Substitutions in a minibinder against a Streptomyces regulator

A tyrosine, the only aromatic residue of the site, sits in a loop of the target, an AfsR/SARP family transcriptional regulator from Streptomyces. All structures and binding outcomes here were predicted from models, not measured.

Target sequence: MDDDEVDVKIFENLITRGQTALHSGEPERAVGLLRQALALWRGPALSNIPAGDVLTGRIVHLEELRIRALQLRIEAETQLGRQRDAIPELSVLVNEYPLNEWFHGQLISALNQSGRRAEALQAYRTLHRILDRELGLEPSPELQRLQLAVLNPPSSPHPSPARRVPSPHGHRTATAV

Starting binder: MTERERFLRELERIEAAAEKGHAVKRRFRRRYRRLSSRGERRRARAAHREDIRPYVVIFDLAREYRRAA

Computed backbone of the complex, before any changes:
């Protein structure tokens, strides 16, 4: 019992320190602290936390802390310029947490920035269906704005029937996977 | 108590909590059907987002526990 409470306190402490480091402009230190926190995680089914009559709220709290640690670590890695490398992990996270709009938003943004627009738009449609079916919600205004940004990139010319001069796009076609 | 018995007890508790979230969702859908203006619908969706927020993690946990069963 005391060991279980110490593990929770250590987990919370590492997350708080990681958040503080990120807020203070130290993203590399934040990644290290948050990786340590996440390494303590045992999963909900095999948690060492006593799961007595009182404590469905405690299991939920621990899951919420894990989500926060993941979000903070991904934010820190993005500040370090590592967002493109995050696509495989974000693909796993949206399957793990299919109702979490923030992870979906990060995946959509990373796909779009990597030139994978069709996949970004499909990911948004999938999120829309899941949120409606499971929660009765539509995506947040922030995600709706992200969808619009994917649909209307700043350098995407629309052909006009009046003028058919090809624009030099610097073609690396974004549709190649 | 065995690890499996503990797991199944927790699954029952998580599913009971998820059922409360399903009730919130059903209540919202019934109310939402009766609204006629875009402003009322927008406000109802915003309120529902806050009402359902505590159950989002619970729904994901319930799914994960059932996969492990």
């Amino acid at each position: 019992m005391d060991d279980d409470e110490v593990d929770v306190k250590i987990f919370e402490n590492l997350i708080t320190r990681g958040q503080t480091a990120l807020h203070s402009g130290e993203p590399e230190r934040a990644v290290g602290l948050l990786r340590q926190a996440l390494a303590l995680w045992r999963g909900p089914a095999l948690s060492n936390i006593p799961a007595g009559d009182v404590l469905t709220g405690r299991i939920v709290h621990l899951e919420e802390l894990r989500i926060r640690a993941l979000q903070l670590r991904i934010e820190a890695e993005t500040q370090l310029g590592r967002q493109r490398d995050a696509i495989p992990e974000l693909s796993v996270l949206v399957n793990e947490y299919p109702l979490n709009e923030w992870f979906h938003g990060q995946l959509i943004s990373a796909l779009n920035q990597s030139g994978r627009r069709a996949e970004a738009l499909q990911a948004y449609r999938t999120l829309h269906r899941i949120l409606d079916r499971e929660l009765g919600l539509e995506p947040s205004p922030e995600l709706q704005r992200l969808q619009l940004a994917v649909l209307n990139p700043p350098s995407s010319p629309h052909p006009s029937p009046a003028r058919r001069v090809p624009s030099p796009h610097g073609h690396r076609t974004a549709t190649a996977v | 108590m065995t690890e499996r018995e503990r797991f199944l007890r927790e699954l029952e508790r998580i599913e009971a909590a998820a059922e409360k979230g399903h009730a919130v969702k059903r209540r919202f859908r019934r109310r939402y059907r009766r609204l006629s203006s875009r402003g009322e619908r927008r406000r109802a969706r915003a309120a529902h987002r806050e009402d359902i927020r505590p159950y989002v993690v619970i729904f994901d946990l319930a799914r994960e526990y059932r996969r492990a069963a």

The binder had two helices, and its second lay along the target's Tyr97 and Leu99. Each mutant was made from, and compared with, the best design so far, called the template. Substitutions always refer to the binder.

1. I14F and H48F came together. Ile14, in the first helix, grazed target Thr56, while His48, in the second, touched target Leu137 and hydrogen-bonded to the Leu135 backbone. Predicted binding dropped sharply. Phe14 reached target Leu46 and Ile59, but Phe48, with no polar side-chain atoms, lost the hydrogen bond. Binder Arg29 also lost its bond to target Asp132. Neither substitution could be blamed alone.

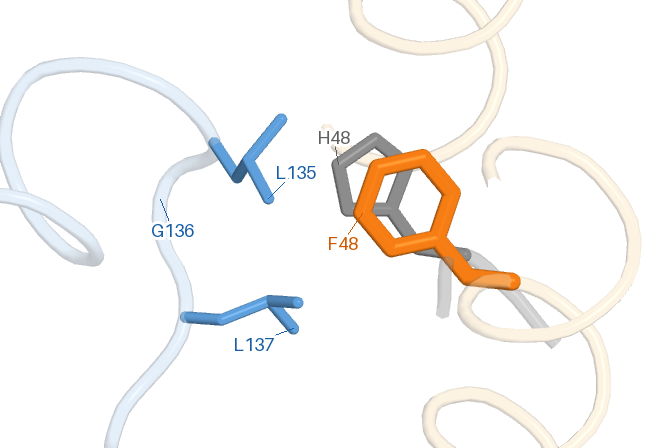
H48F beside target Leu135, Gly136 and Leu137, with the old side chain gray, the new one orange and target residues blue. Dashes in these pictures mark polar contacts in a single prediction; the description keeps to bonds found in a majority of the models.

2. Y65F removed the hydroxyl from a second-helix tyrosine that brushed target Ile59. It rendered the binder neither more nor less potent in the model, and the template stayed. Phe65 rested against target Leu46, and the hydroxyl seemed dispensable.

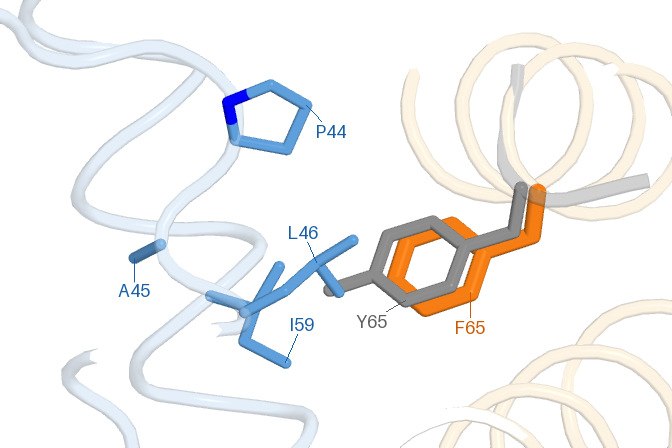
Y65F with target Pro44, Leu46 and Ile59.

3. R63Y replaced a second-helix arginine lying lightly against target Pro98, Leu99 and Glu134. The predicted binding outlook was negative. Tyr63 only skimmed target Asn95, so a flexible, positive side chain probably suited the neighborhood of Glu134 better.

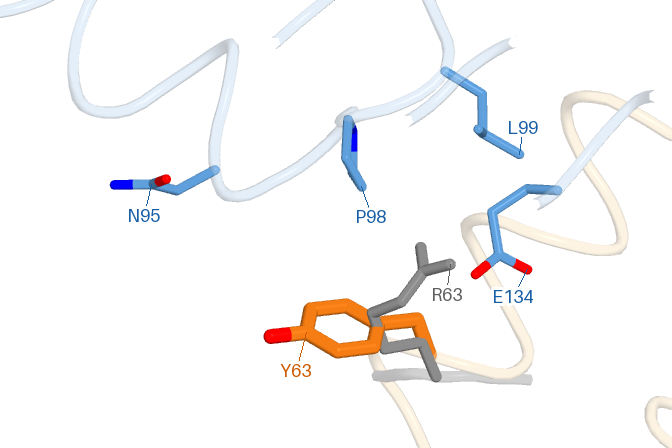
R63Y with target Asn95, Pro98, Leu99 and Glu134.

4. L61I altered a second-helix leucine nestled against target Ile59, Val60 and Glu63. According to the prediction, this mutant bound about as well as the template, which was retained. Ile61 kept the same partners, as might be expected of an equally large aliphatic residue.

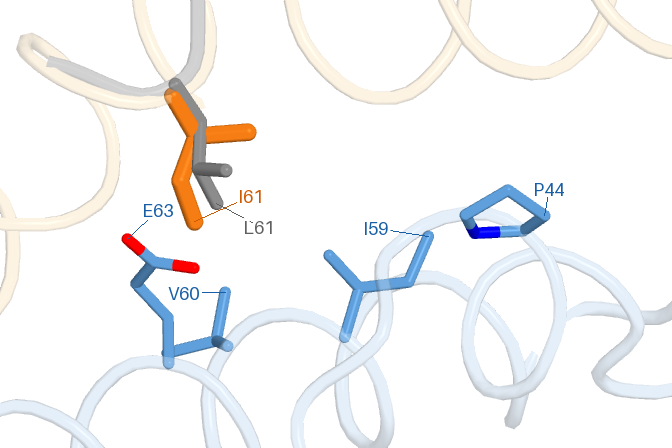
L61I with target Ile59, Val60 and Glu63.

5. R49H changed a second-helix arginine that formed a salt bridge with target Glu101, hydrogen-bonded to the Glu138 backbone and touched Leu137 and Ser140. It left the modelled hold on the target far looser. His49 kept only Leu137, presumably lacking the reach and charge for the polar partners.

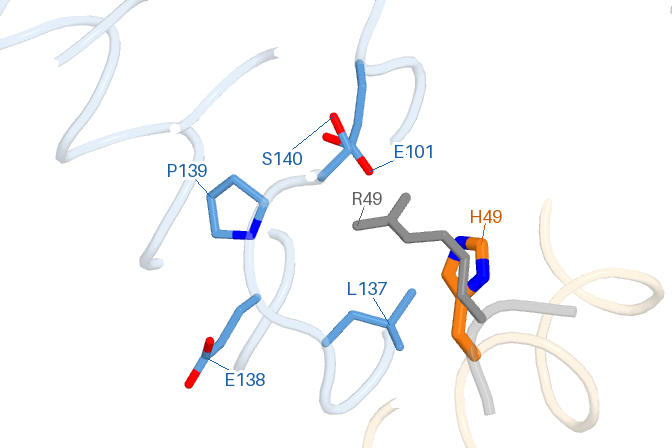
R49H with target Glu101, Leu137, Glu138 and Ser140.

6. H48F returned, now with R67Y. His48 had bonded to the target's Leu135 backbone, and Arg67, late in the second helix, had grazed target Asn95. The model marked this as probably a much worse binder. Tyr67 found no steady partner, and the bonds from positions 48 and 29 vanished as in mutant 1. The repetition implicated H48F, though it was never tested alone.

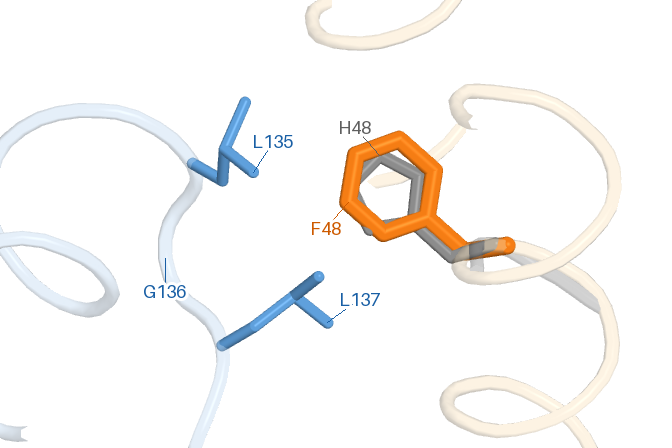
H48F with target Leu135, Gly136 and Leu137.

7. E64P replaced a second-helix glutamate close to the like-charged target Glu63. Predicted binding fell. Pro64 made no lasting contact, although binder Arg66 gained a salt bridge to Glu63 and Phe7 met target Leu46. Proline lacks the amide hydrogen a helix needs, which may have outweighed relief of the repulsion.

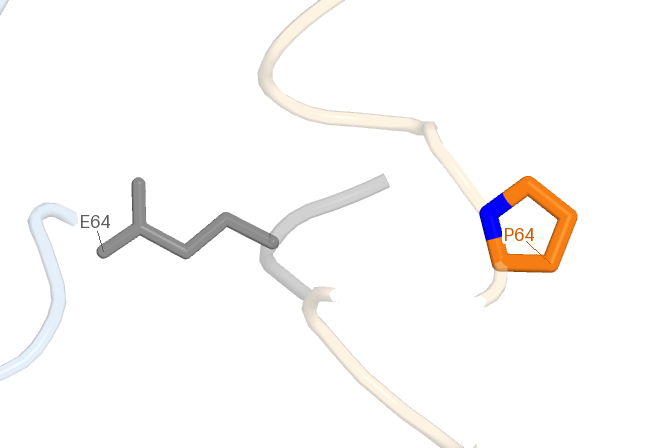
E64P, with the old binder laid onto the new pose.

8. L61F put a ring in place of the leucine against target Ile59, Val60 and Glu63. It made the binder far less potent in the model. Phe61 gained target Leu46 but lost Val60, and binder Val57 parted from Glu63. Since isoleucine had been tolerated, the ring was probably too bulky.

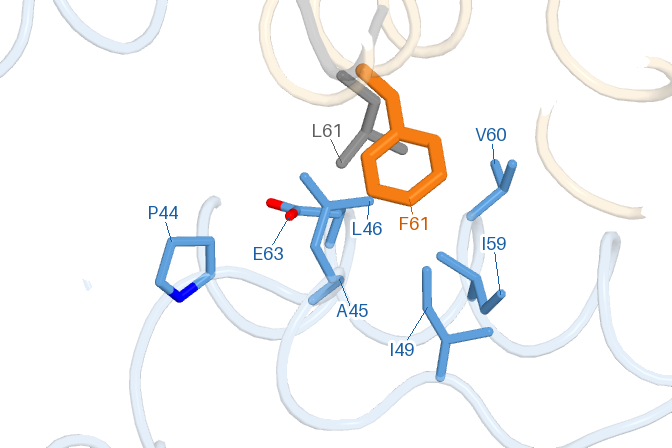
L61F with target Leu46, Ile59, Val60 and Glu63.

9. H22R changed a first-helix histidine with no steady target contact. The computed outlook for binding was positive, and this mutant became the template. Arg22 had no stable partner either. Elsewhere, binder Arg13 met target Gly52 and Ile52 met target Leu135, while Arg45 let go of target Glu138. These shifts did not clearly explain the gain.

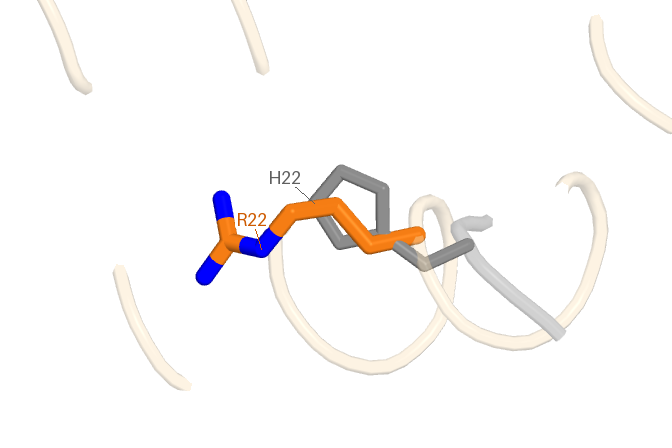
H22R, with no target residue close enough to be drawn.

10. R13S shortened the first-helix arginine now resting on target Gly52. The mutant was predicted to bind better than the template and replaced it. Ser13 hydrogen-bonded to the target's Gly52 backbone and to Thr56, and touched Leu55. Binder Arg6, Glu10 and Ile14 gained contacts with target Ile49, Leu55 and Ile59, respectively. A small polar side chain apparently let the helix settle closer.

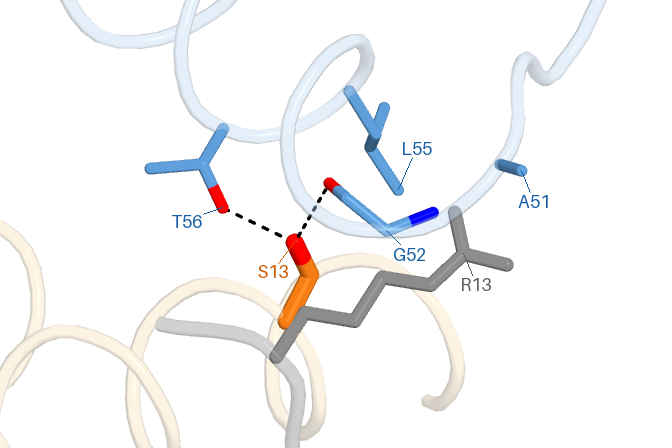
R13S with target Gly52, Leu55 and Thr56.

11. F59L and A69L were combined. Phe59, in the second helix, lay against target Leu99 and Leu135, while terminal Ala69 had no steady partner. The pair tightened the predicted hold, and both were carried forward. Leu59 kept only Leu99, and Leu69 stayed free. Binder Arg29 gained a salt bridge to target Asp132, while Lys25 lost its bond to the target's Glu134 backbone. A smaller residue at 59 may have eased the fit, but neither substitution was isolated.

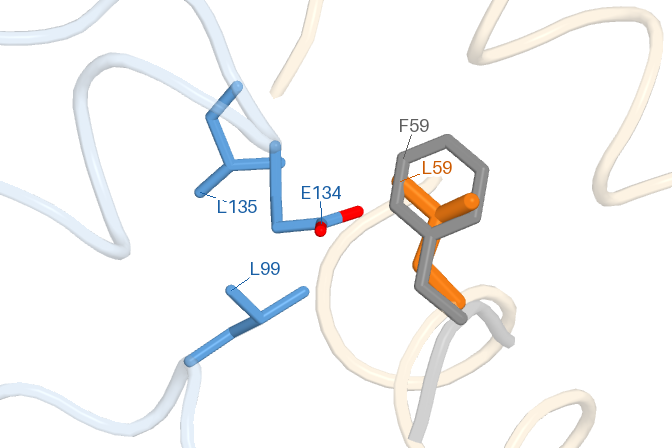
F59L with target Leu99, Glu134 and Leu135.

12. F28E put a charge in place of a first-helix phenylalanine that brushed target Gly136. The prediction indicated a far poorer binder. Glu28 made no steady contact, and so slight a loss hardly explained the result. The ring may have supported the binder's fold, or the acid may have been unwelcome near this acidic stretch of the target.

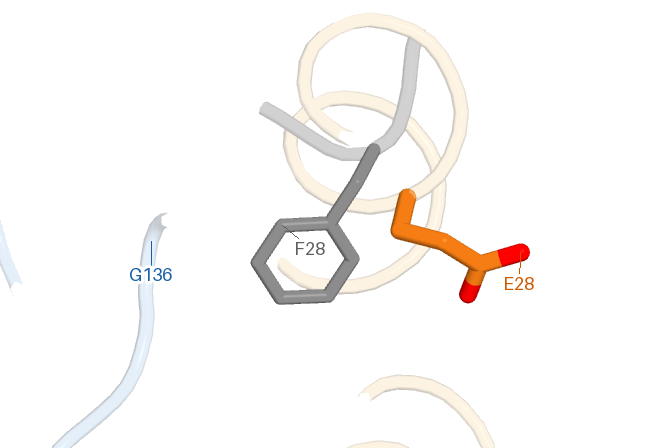
F28E with target Gly136.

13. R9I replaced a first-helix arginine that skimmed target Ile49 and Leu55. Computed binding stayed level, and the template stood. Ile9 touched both just as lightly, probably lying too far out to bury much hydrophobic surface.

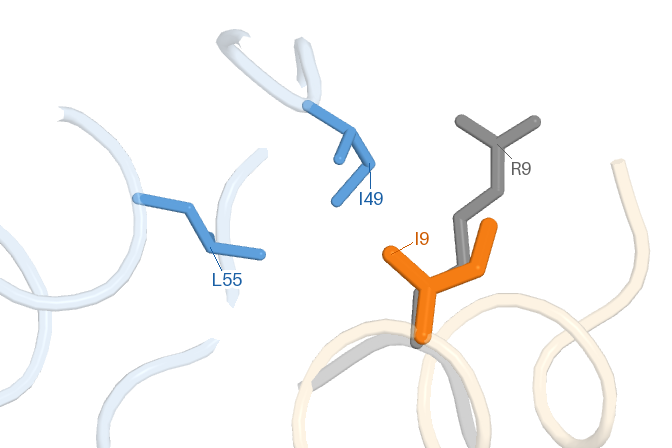
R9I with target Ile49 and Leu55.

14. R9K swapped that same arginine, beside target Ile49 and Leu55, for another positive residue. Predicted potency was about the same, so Arg9 remained. Lys9 grazed only Leu55, again suggesting a tolerant position at the rim.

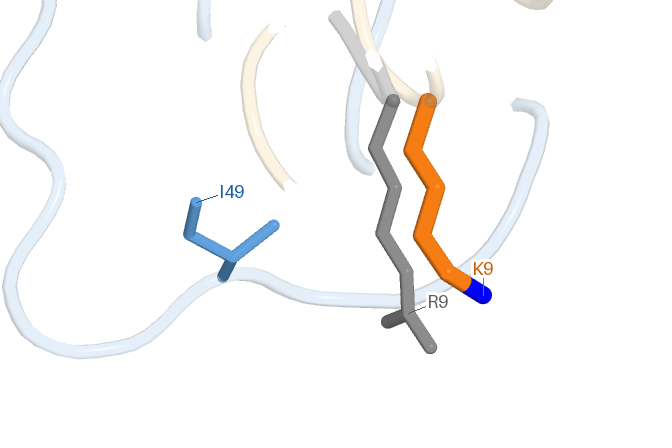
R9K with target Ile49.

15. D60I and L61Q changed second-helix neighbors. Asp60 lay against target Tyr97, Pro98 and Leu99 and hydrogen-bonded to the Leu99 backbone, while Leu61 covered target Ile59, Val60 and Glu63. The predicted outlook was strongly negative. The binder shifted, leaving Ile60 brushing target Glu134, Gln61 without a steady partner and Ser13 without its bonds to the target's Gly52 and Thr56 backbone positions. Losing either the polar anchor or the hydrophobic contact could have been responsible.

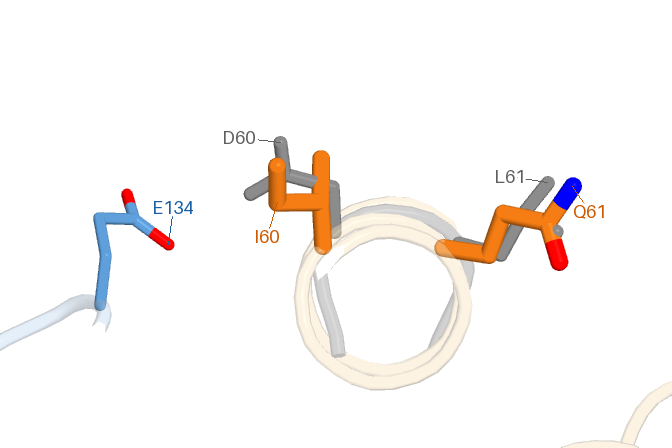
D60I and L61Q with target Glu134, the old binder laid onto the new pose.

16. F28M and R63L came together. Phe28 grazed target Gly136, and Arg63 by now touched target Pro98 and formed a salt bridge with Glu134. According to the prediction, the mutant bound far worse than the template. It could not be placed reliably, so its contacts were unknown. Leucine cannot form that salt bridge, but both positions had been sensitive before, and either could have mattered.

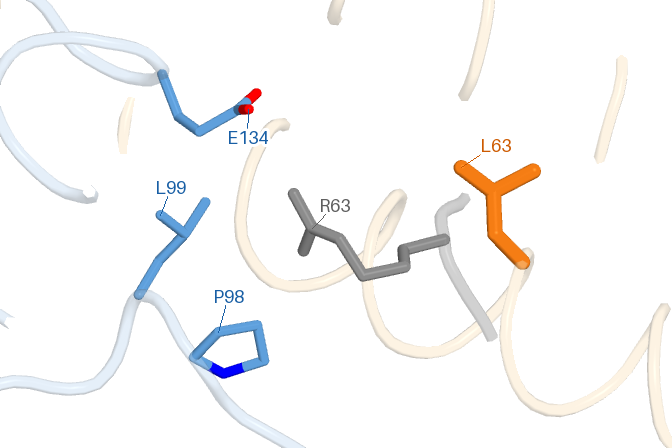
R63L with target Pro98, Leu99 and Glu134, the mutant laid onto the earlier design's pose.

The best design was mutant 11, carrying R13S, H22R, F59L and A69L. It was predicted to bind far better than the start, with a confidently modelled interface.

Final binder: MTERERFLRELESIEAAAEKGRAVKRRFRRRYRRLSSRGERRRARAAHREDIRPYVVILDLAREYRRAL

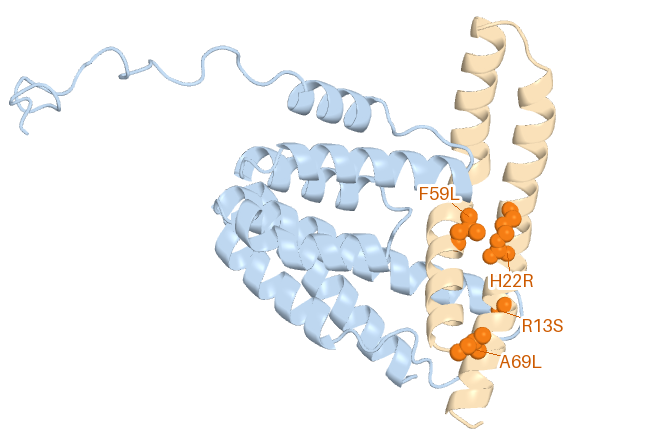
The final complex, with the target pale blue, the binder pale orange and side chains that differ from the start as orange spheres.

The predictions favored a binder joining hydrophobic contact to well-placed polar bonds. They favored a small hydrogen-bonding residue at binder position 13, facing target Gly52 and Thr56, and leucine or isoleucine at 61, against target Ile59 and Val60. Binder Ile52, Val56 and Leu59 covered the target's Leu99, Leu135 and Leu137 patch. Arginines at 49 and 63 suited target Glu101 and Glu134, and Arg29 paired with target Asp132. His48 and Asp60 bonded to the target backbone, though both were changed only in pairs. Positions 9 and 65 tolerated the substitutions tried. The predictions argued against rings at 49, 61 and 63, proline at 64, glutamate at 28 and, less certainly, hydrophobic replacements at 48 and 60.